Mutations in a nanobody directed at a Vibrio DUF3316 domain-containing protein

The target is a DUF3316 domain-containing protein from Vibrio, possibly a single domain of it: MKKVTTTLLASAGLIFASTSWAALQTPPPNYTFTTKHYSKTTELYGSQQAAYDAGVVLLANLQAASPQELKAKFNVIAYDPTETNSIELKDGAEISTKVIIDEQGDTRYQGVVKVGYQYLKRDENS

The starting binder is a nanobody, numbered sequentially along its chain: EVQLVESGGGLVQAGGSLGLSCSASGLTYGPLLMGWYRQAPGKQREFVARILLSGAIEYADTVKGRFTISRDNAKNTVYLQMNSLKPEDTAVYYCSSLLRGPKLYWGQGTLVTVSS

Folding the sequences together gives this model.
């Protein structure tokens, strides 16, 4: 399971942040980092606030998801546990709303969440 | 640094009540969302309840009608009142918070044990 805890309590903050950076900067032998983007929209709502709230919930759910859940949500094809367990969200997600005019001419709102994610992919022929 | 500290866990008899609280410190802005998850031994962590900055509230189906979430914005504190507790509610309860940056923060957890 991806750890989304702020292990930055007293003794661990800089160490865990440095560990995360080091793990992401140098892939293991025969693996390459793959970076992708994901965009998901919410249901339609009658107010912008409701649409934004739905986006906030969607992002929170993505951030709480395990690597196995992210594999399914992002439709990642992974053949070994190293690939699956490496799936994680990148920082810098966006939440926005868009305005939609429905078939009956009424104004509706939809949340839009954009996130980046990264995982290890085993090199071919290695 | 952002810290979330849970309190109020303990041992309670089935049918009883318990109140949890979670205080957030180190915040530059109020959280977009504060909430609770729980993890029972041998099970996956599951969503329990959340309250958004707008005041919108969501509960897991398994706790609707029994649990109530609320927040005190002046204290950056979220509360979970748990009534009609069942042995199945036994778990470590984690506070979570989504800040305006897209990072979900977690507390260290507080144990709730419901004995039959």
């Amino acid at each position: 399971m991806k750890k989304v805890t702020t292990t930055l309590l007293a003794s661990a903050g800089l160490i865990f942040a440095s560990t995360s950076w080091a793990a992401l900067q140098t892939p293991p032998p025969n693996y390459t980092f793959t970076t992708k983007h994901y965009s998901k929209t919410t249901e339609l709502y009658g107010s912008q606030q409701a649409a934004y709230d739905a986006g906030v919930v969607l992002l929170a759910n993505l951030q709480a998801a395990s690597p196995q859940e992210l594999k399914a949500k992002f439709n990642v094809i992974a053949y070994d546990p190293t690939e699956t367990n490496s799936i994680e969200l990148k920082d810098g997600a966006e939440i926005s709303t868009k305005v939609i005019i429905d078939e009956q001419g009424d104004t509706r709102y939809q949340g839009v969440v954009k996130v980046g994610y990264q995982y290890l992919k085993r090199d071919e022929n290695s | 640094e952002v810290q979330l500290v849970e309190s109020g866990g303990g041992l309670v008899q089935a049918g009883g009540s318990l109140g949890l609280s979670c205080s957030a410190s180190g915040l530059t802005y109020g959280p977009l969302l504060m909430g609770w998850y729980r993890q029972a031994p041998g099970k996956q962590r599951e969503f329990v309840a959340r309250i958004l900055l707008s005041g919108a509230i969501e509960y897991a189906d398994t706790v609707k009608g029994r649990f109530t979430i609320s927040r005190d914005n002046a204290k950056n504190t979220v509360y979970l009142q748990m009534n009609s507790l069942k042995p199945e509610d036994t778990a470590v309860y984690y506070c979570s918070s989504l800040l305006r940056g897209p990072k979900l923060y977690w507390g260290q957890g507080t144990l709730v044990t419901v004995s039959s």

All structures and binding outcomes described here are computed predictions, and none comes from an assay.

Round 1 introduces p.Leu98Ile in the binder's CDR3, where leucine rests against target Ala60. Taken on its own, the mutation is predicted to disfavor binding. Isoleucine still meets Ala60, but the binder moves, perhaps because branching next to the backbone fits this helix surface less well.

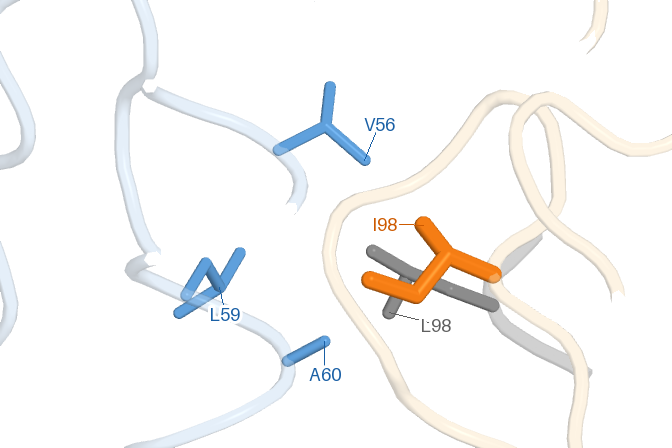
The p.Leu98Ile site with target Val56, Leu59 and Ala60, showing the old side chain in gray, the new in orange and the target's residues in blue. These views use one predicted model apiece and draw its polar contacts as dashes; the text counts only contacts that most of the models share.

Round 2 makes p.Leu33Ile in CDR1, at a leucine touching target Val56. Versus the best design so far, still the starting sequence, the variant is predicted to bind worse. The Val56 contact survives in an adjusted pose, suggesting that shape matters here as well as hydrophobicity.

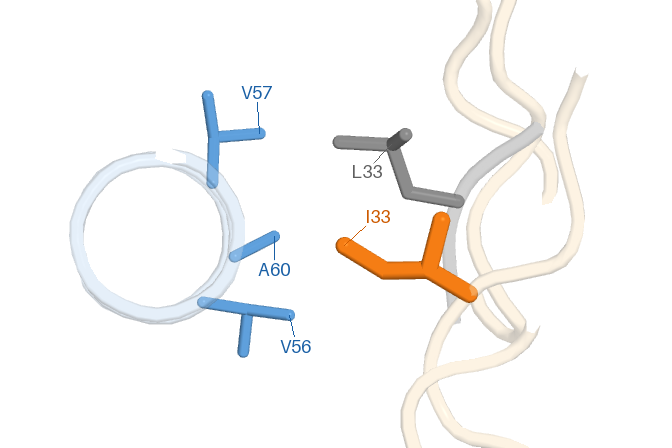
The p.Leu33Ile site with target Val56, Val57 and Ala60.

Round 3 combines p.Leu52Phe, p.Glu58Met and p.Pro102Val. In CDR2, Leu52 lies against target Asp53, Val56 and Val57, and Glu58 grazes Val57; in CDR3, the Pro102 backbone hydrogen-bonds to target Gln63. In this variant, the binder's modelled hold is far weaker. No reliable pose emerges. Phenylalanine may crowd the helix, but the three effects cannot be separated.

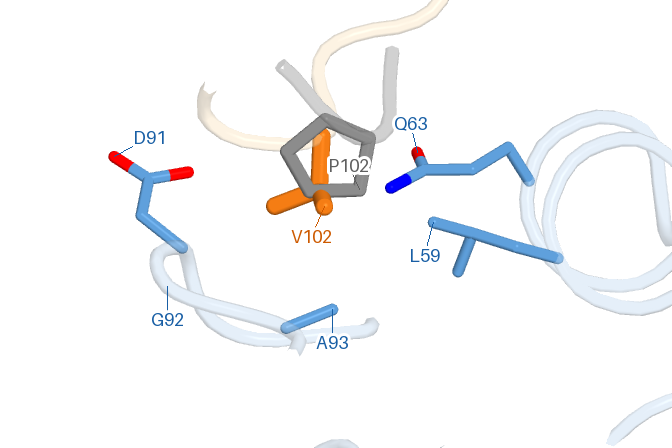
The p.Pro102Val site with target Leu59, Gln63, Asp91, Gly92 and Ala93.

Round 4 tests p.Leu33Tyr, replacing the leucine beside target Val56. On its own, this is predicted to disfavor binding strongly. The binder cannot be placed with confidence, plausibly because a large ring with a polar hydroxyl suits this hydrophobic patch poorly.

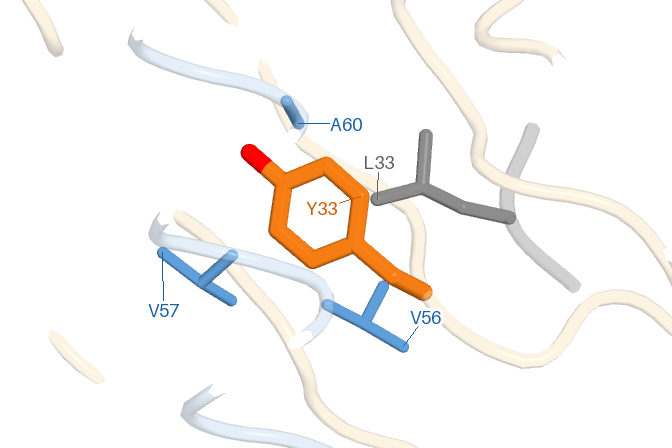
The p.Leu33Tyr site with target Val56, Val57 and Ala60.

Round 5 makes p.Ser54Asn in CDR2, where serine touches target Gln49 and hydrogen-bonds to target Asp53. Versus the best design so far, predicted binding is much worse. No dependable complex results. Asparagine can also donate hydrogen bonds, but may be too long to reproduce serine's geometry.

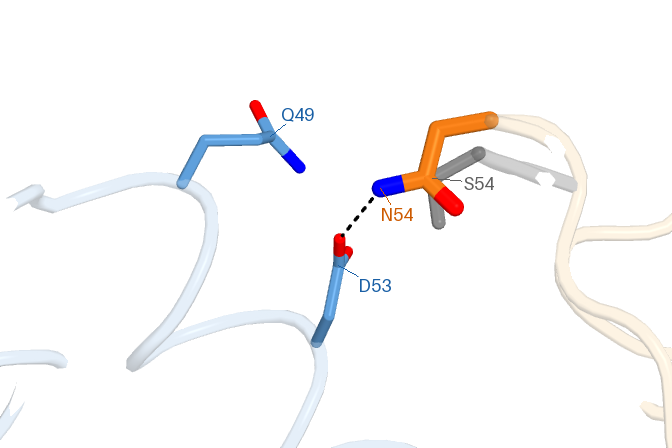
The p.Ser54Asn site with target Gln49 and Asp53.

Round 6 introduces p.Ala56Arg at a CDR2 alanine that only brushes target Asp53. The binder's computed hold is about unchanged, and the mutation is not kept. Arginine reaches target Leu59 in a different binding arrangement, so the tie does not show that it fits the original one.

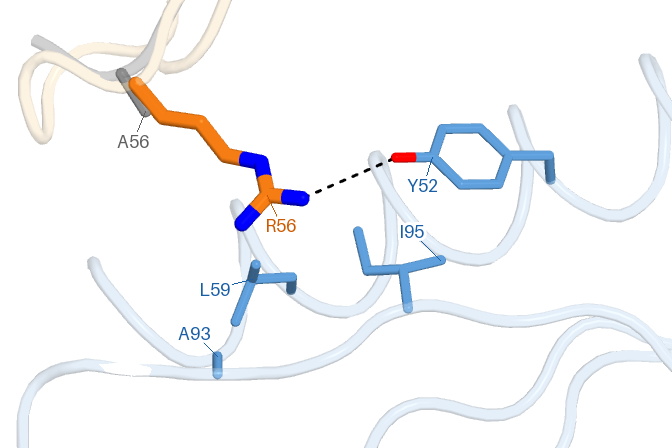
The p.Ala56Arg site with target Tyr52, Leu59, Ala93 and Ile95, with the old binder superposed on the new pose.

Round 7 combines p.Arg50Tyr, p.Lys103Leu and p.Leu104Asn. Arg50 of CDR2 lies along target Val57 and hydrogen-bonds to target Asn61. In CDR3, Lys103 skims target Gln63, while Leu104 contacts target Gln63 and Ala64 and bonds to Gln63 through its backbone. Together, the mutations are predicted to disfavor binding strongly. The pose is unresolved; losing the arginine or the hydrophobic leucine could each contribute.

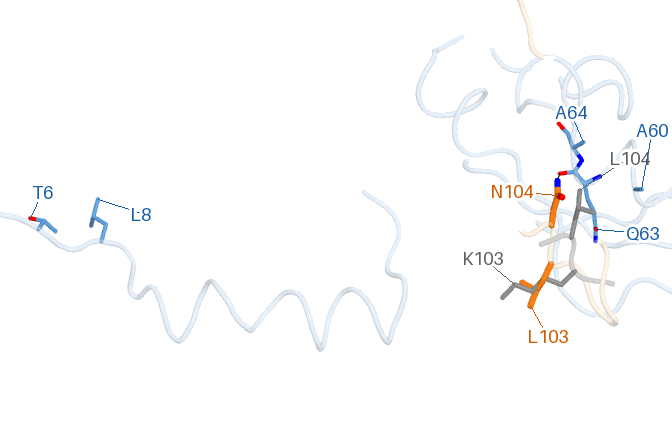
The p.Leu104Asn and p.Lys103Leu sites with target Thr6, Leu8, Ala60, Gln63 and Ala64.

Round 8 makes p.Arg50Thr alone, replacing the partner of target Val57 and Asn61. The variant is expected to bind far worse than the best design so far. It has no trustworthy pose. Arginine probably serves twice, with its aliphatic stem against valine and its polar tip at asparagine, a combination neither threonine nor tyrosine readily copies.

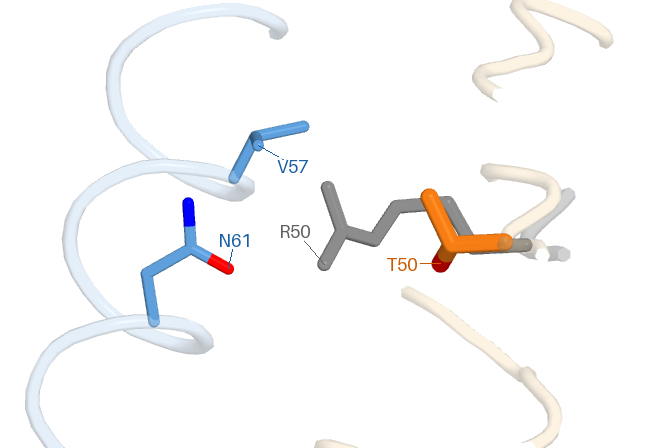
The p.Arg50Thr site with target Val57 and Asn61.

Round 9 places p.Arg50Phe, p.Ser54Tyr and p.Ala56Tyr in CDR2, at residues that respectively meet target Val57 and Asn61, meet Gln49 and Asp53, and lightly touch Asp53. The binder's predicted hold is far weaker. No convincing pose is found. Crowding and lost hydrogen bonds are plausible causes, though no single mutation can be blamed.

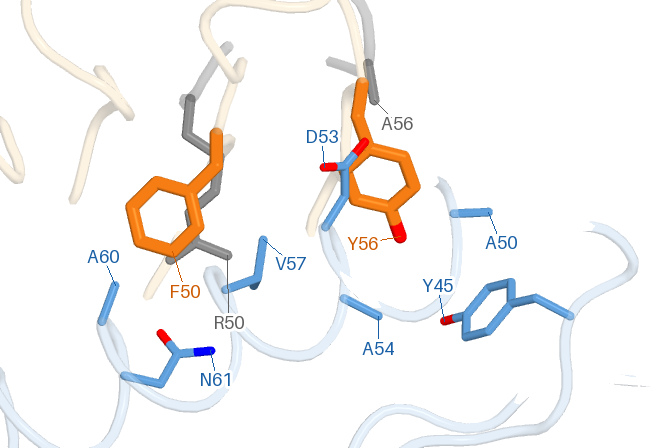
The p.Arg50Phe and p.Ala56Tyr sites with nearby target residues, including Asp53, Val57 and Asn61.

Round 10 tests p.Lys103Ser, at the lysine that skims target Gln63. Taken on its own, it appears roughly neutral for predicted binding and is not kept. With some movement of the binder, serine makes glancing contact with target Gln63 and Asp91. Lysine apparently contributes little in this background.

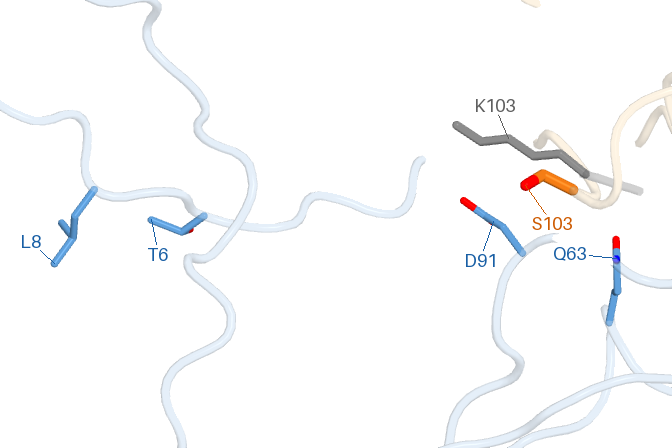
The p.Lys103Ser site with target Thr6, Leu8, Gln63 and Asp91.

Round 11 makes p.Leu33Phe, exchanging the leucine on target Val56 for an aromatic ring. Versus the best design so far, modelled binding is worse. Phenylalanine contacts target Ala60 instead, the binder moves, and its framework Arg45 loses a hydrogen bond to the backbone of target Ala64. Given the isoleucine and tyrosine results, this site seems to prefer leucine's particular shape.

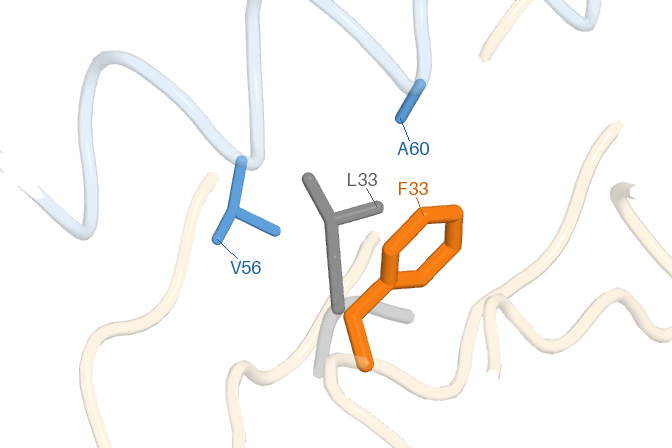
The p.Leu33Phe site with target Val56 and Ala60.

Round 12 introduces p.Leu99Gly at a CDR3 residue with no consistent target contact. In this variant, the binder's predicted hold is stronger, and it becomes the best design so far. Glycine makes no steady contact either, but the binder resettles and its Pro102 gains contact with target Leu59. Greater backbone freedom may let the loop lie closer to the target.

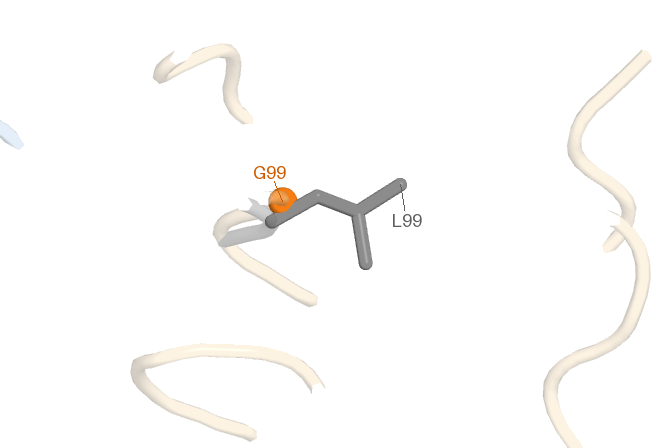
The p.Leu99Gly site, with no target residue near enough to draw.

Round 13 adds p.Arg100Pro, p.Pro102Ala and p.Leu104Met to the Gly99 design. Arg100 has no lasting target contact, Pro102 touches target Leu59 and Ala93, and Leu104 touches target Gln63 and Ala64; the latter two binder residues also bond to Gln63 through their backbones. Taken together, the mutations are predicted to favor binding, and all are carried forward. Pro100 makes no steady contact, Ala102 meets target Gly92 and Ala93, and Met104 meets target Ala60 and Gln63, with the backbone bonds to Gln63 preserved. Binder Gly101 gains a backbone-to-backbone hydrogen bond with target Gly92, and binder Leu33 now reaches Ala60. Moving the proline may reshape CDR3 to suit the target loop, but no mutation is isolated.

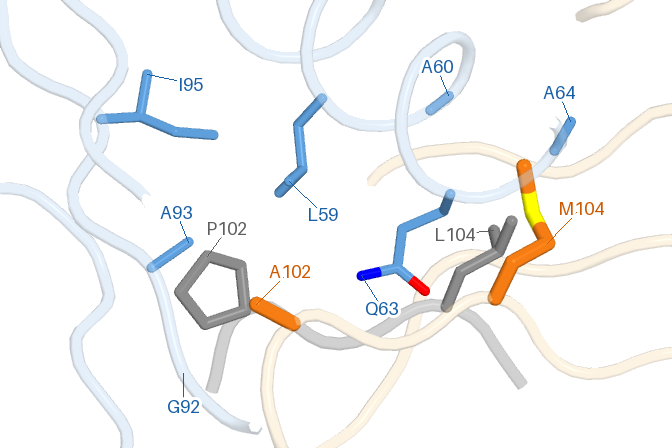
The p.Pro102Ala and p.Leu104Met sites with nearby target residues, including Ala60, Gln63, Gly92 and Ala93.

Round 14 makes p.Met34Thr at a CDR1 residue that has no regular contact with the target. Versus the best design so far, the variant is predicted to bind far worse. Threonine also lacks steady contact, yet the binder adopts another pose. The contacts do not explain this; the position usually faces the nanobody core, so methionine may support the binding loops.

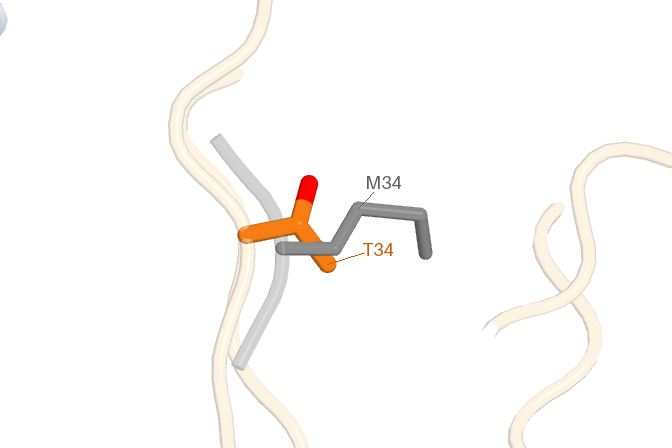
The p.Met34Thr site, with the old binder superposed on the new pose and no target residue near enough to draw.

Round 15 combines p.Tyr29Gly, p.Leu33Ile and p.Ser54Pro. Tyr29 of CDR1 has no stable target contact, Leu33 spans target Val56, Val57 and Ala60, and Ser54 touches target Gln49 and bonds to Asp53. The binder's computed hold is much weaker. Gly29 remains without steady contact, Ile33 keeps only Val56, Pro54 just brushes Asp53, and binder Ala102 loses target Gly92. Reduced packing and the missing hydroxyl probably matter, though their shares are unknown.

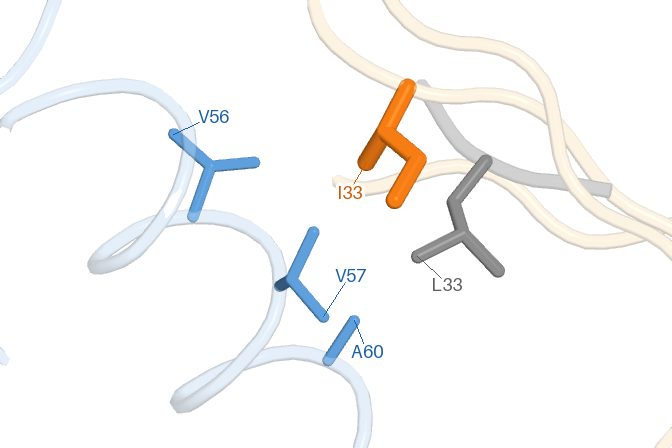
The p.Leu33Ile site with target Val56, Val57 and Ala60.

The best design overall comes from round 13 and carries p.Leu99Gly, p.Arg100Pro, p.Pro102Ala and p.Leu104Met. It has a confidently modelled interface and is predicted to bind far better than the start.

Its sequence is: EVQLVESGGGLVQAGGSLGLSCSASGLTYGPLLMGWYRQAPGKQREFVARILLSGAIEYADTVKGRFTISRDNAKNTVYLQMNSLKPEDTAVYYCSSLGPGAKMYWGQGTLVTVSS

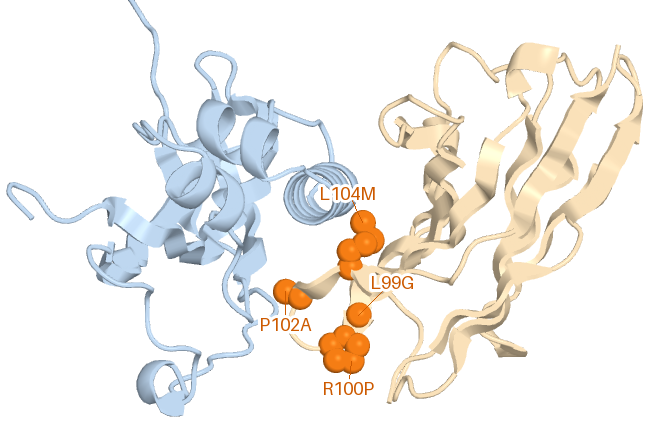
The whole final complex, with the target pale blue, the binder pale orange and side chains differing from the start as orange spheres.

The predictions favor a binder that covers the target's helical surface from Gln49 to Ala64 and reaches its Asp91 to Ala93 loop. Aliphatic binder residues 32, 33, 52, 98 and 104 cover the patch formed by target Val56, Val57, Leu59 and Ala60, with leucine preferred over the alternatives tried at 33 and 98. Polar anchoring favors the small hydroxyl side chain of binder Ser54 for target Asp53 and the long side chain of binder Arg50 for target Asn61. Framework Tyr37, Arg45 and Trp106 meet target Ala64, although none was varied.

In CDR3, the predictions favor glycine at 99 and, as a set, Pro100, Ala102 and Met104. This loop offers backbone hydrogen bonds to target Gln63 and Gly92, and its Lys103 forms a salt bridge with target Asp91 whose value is untested in the final design. The predictions argue against aromatic rings at binder position 33, isoleucine at 33 or 98, replacing Arg50 or Ser54, and assuming that a residue without target contacts, such as binder Met34, is free to change.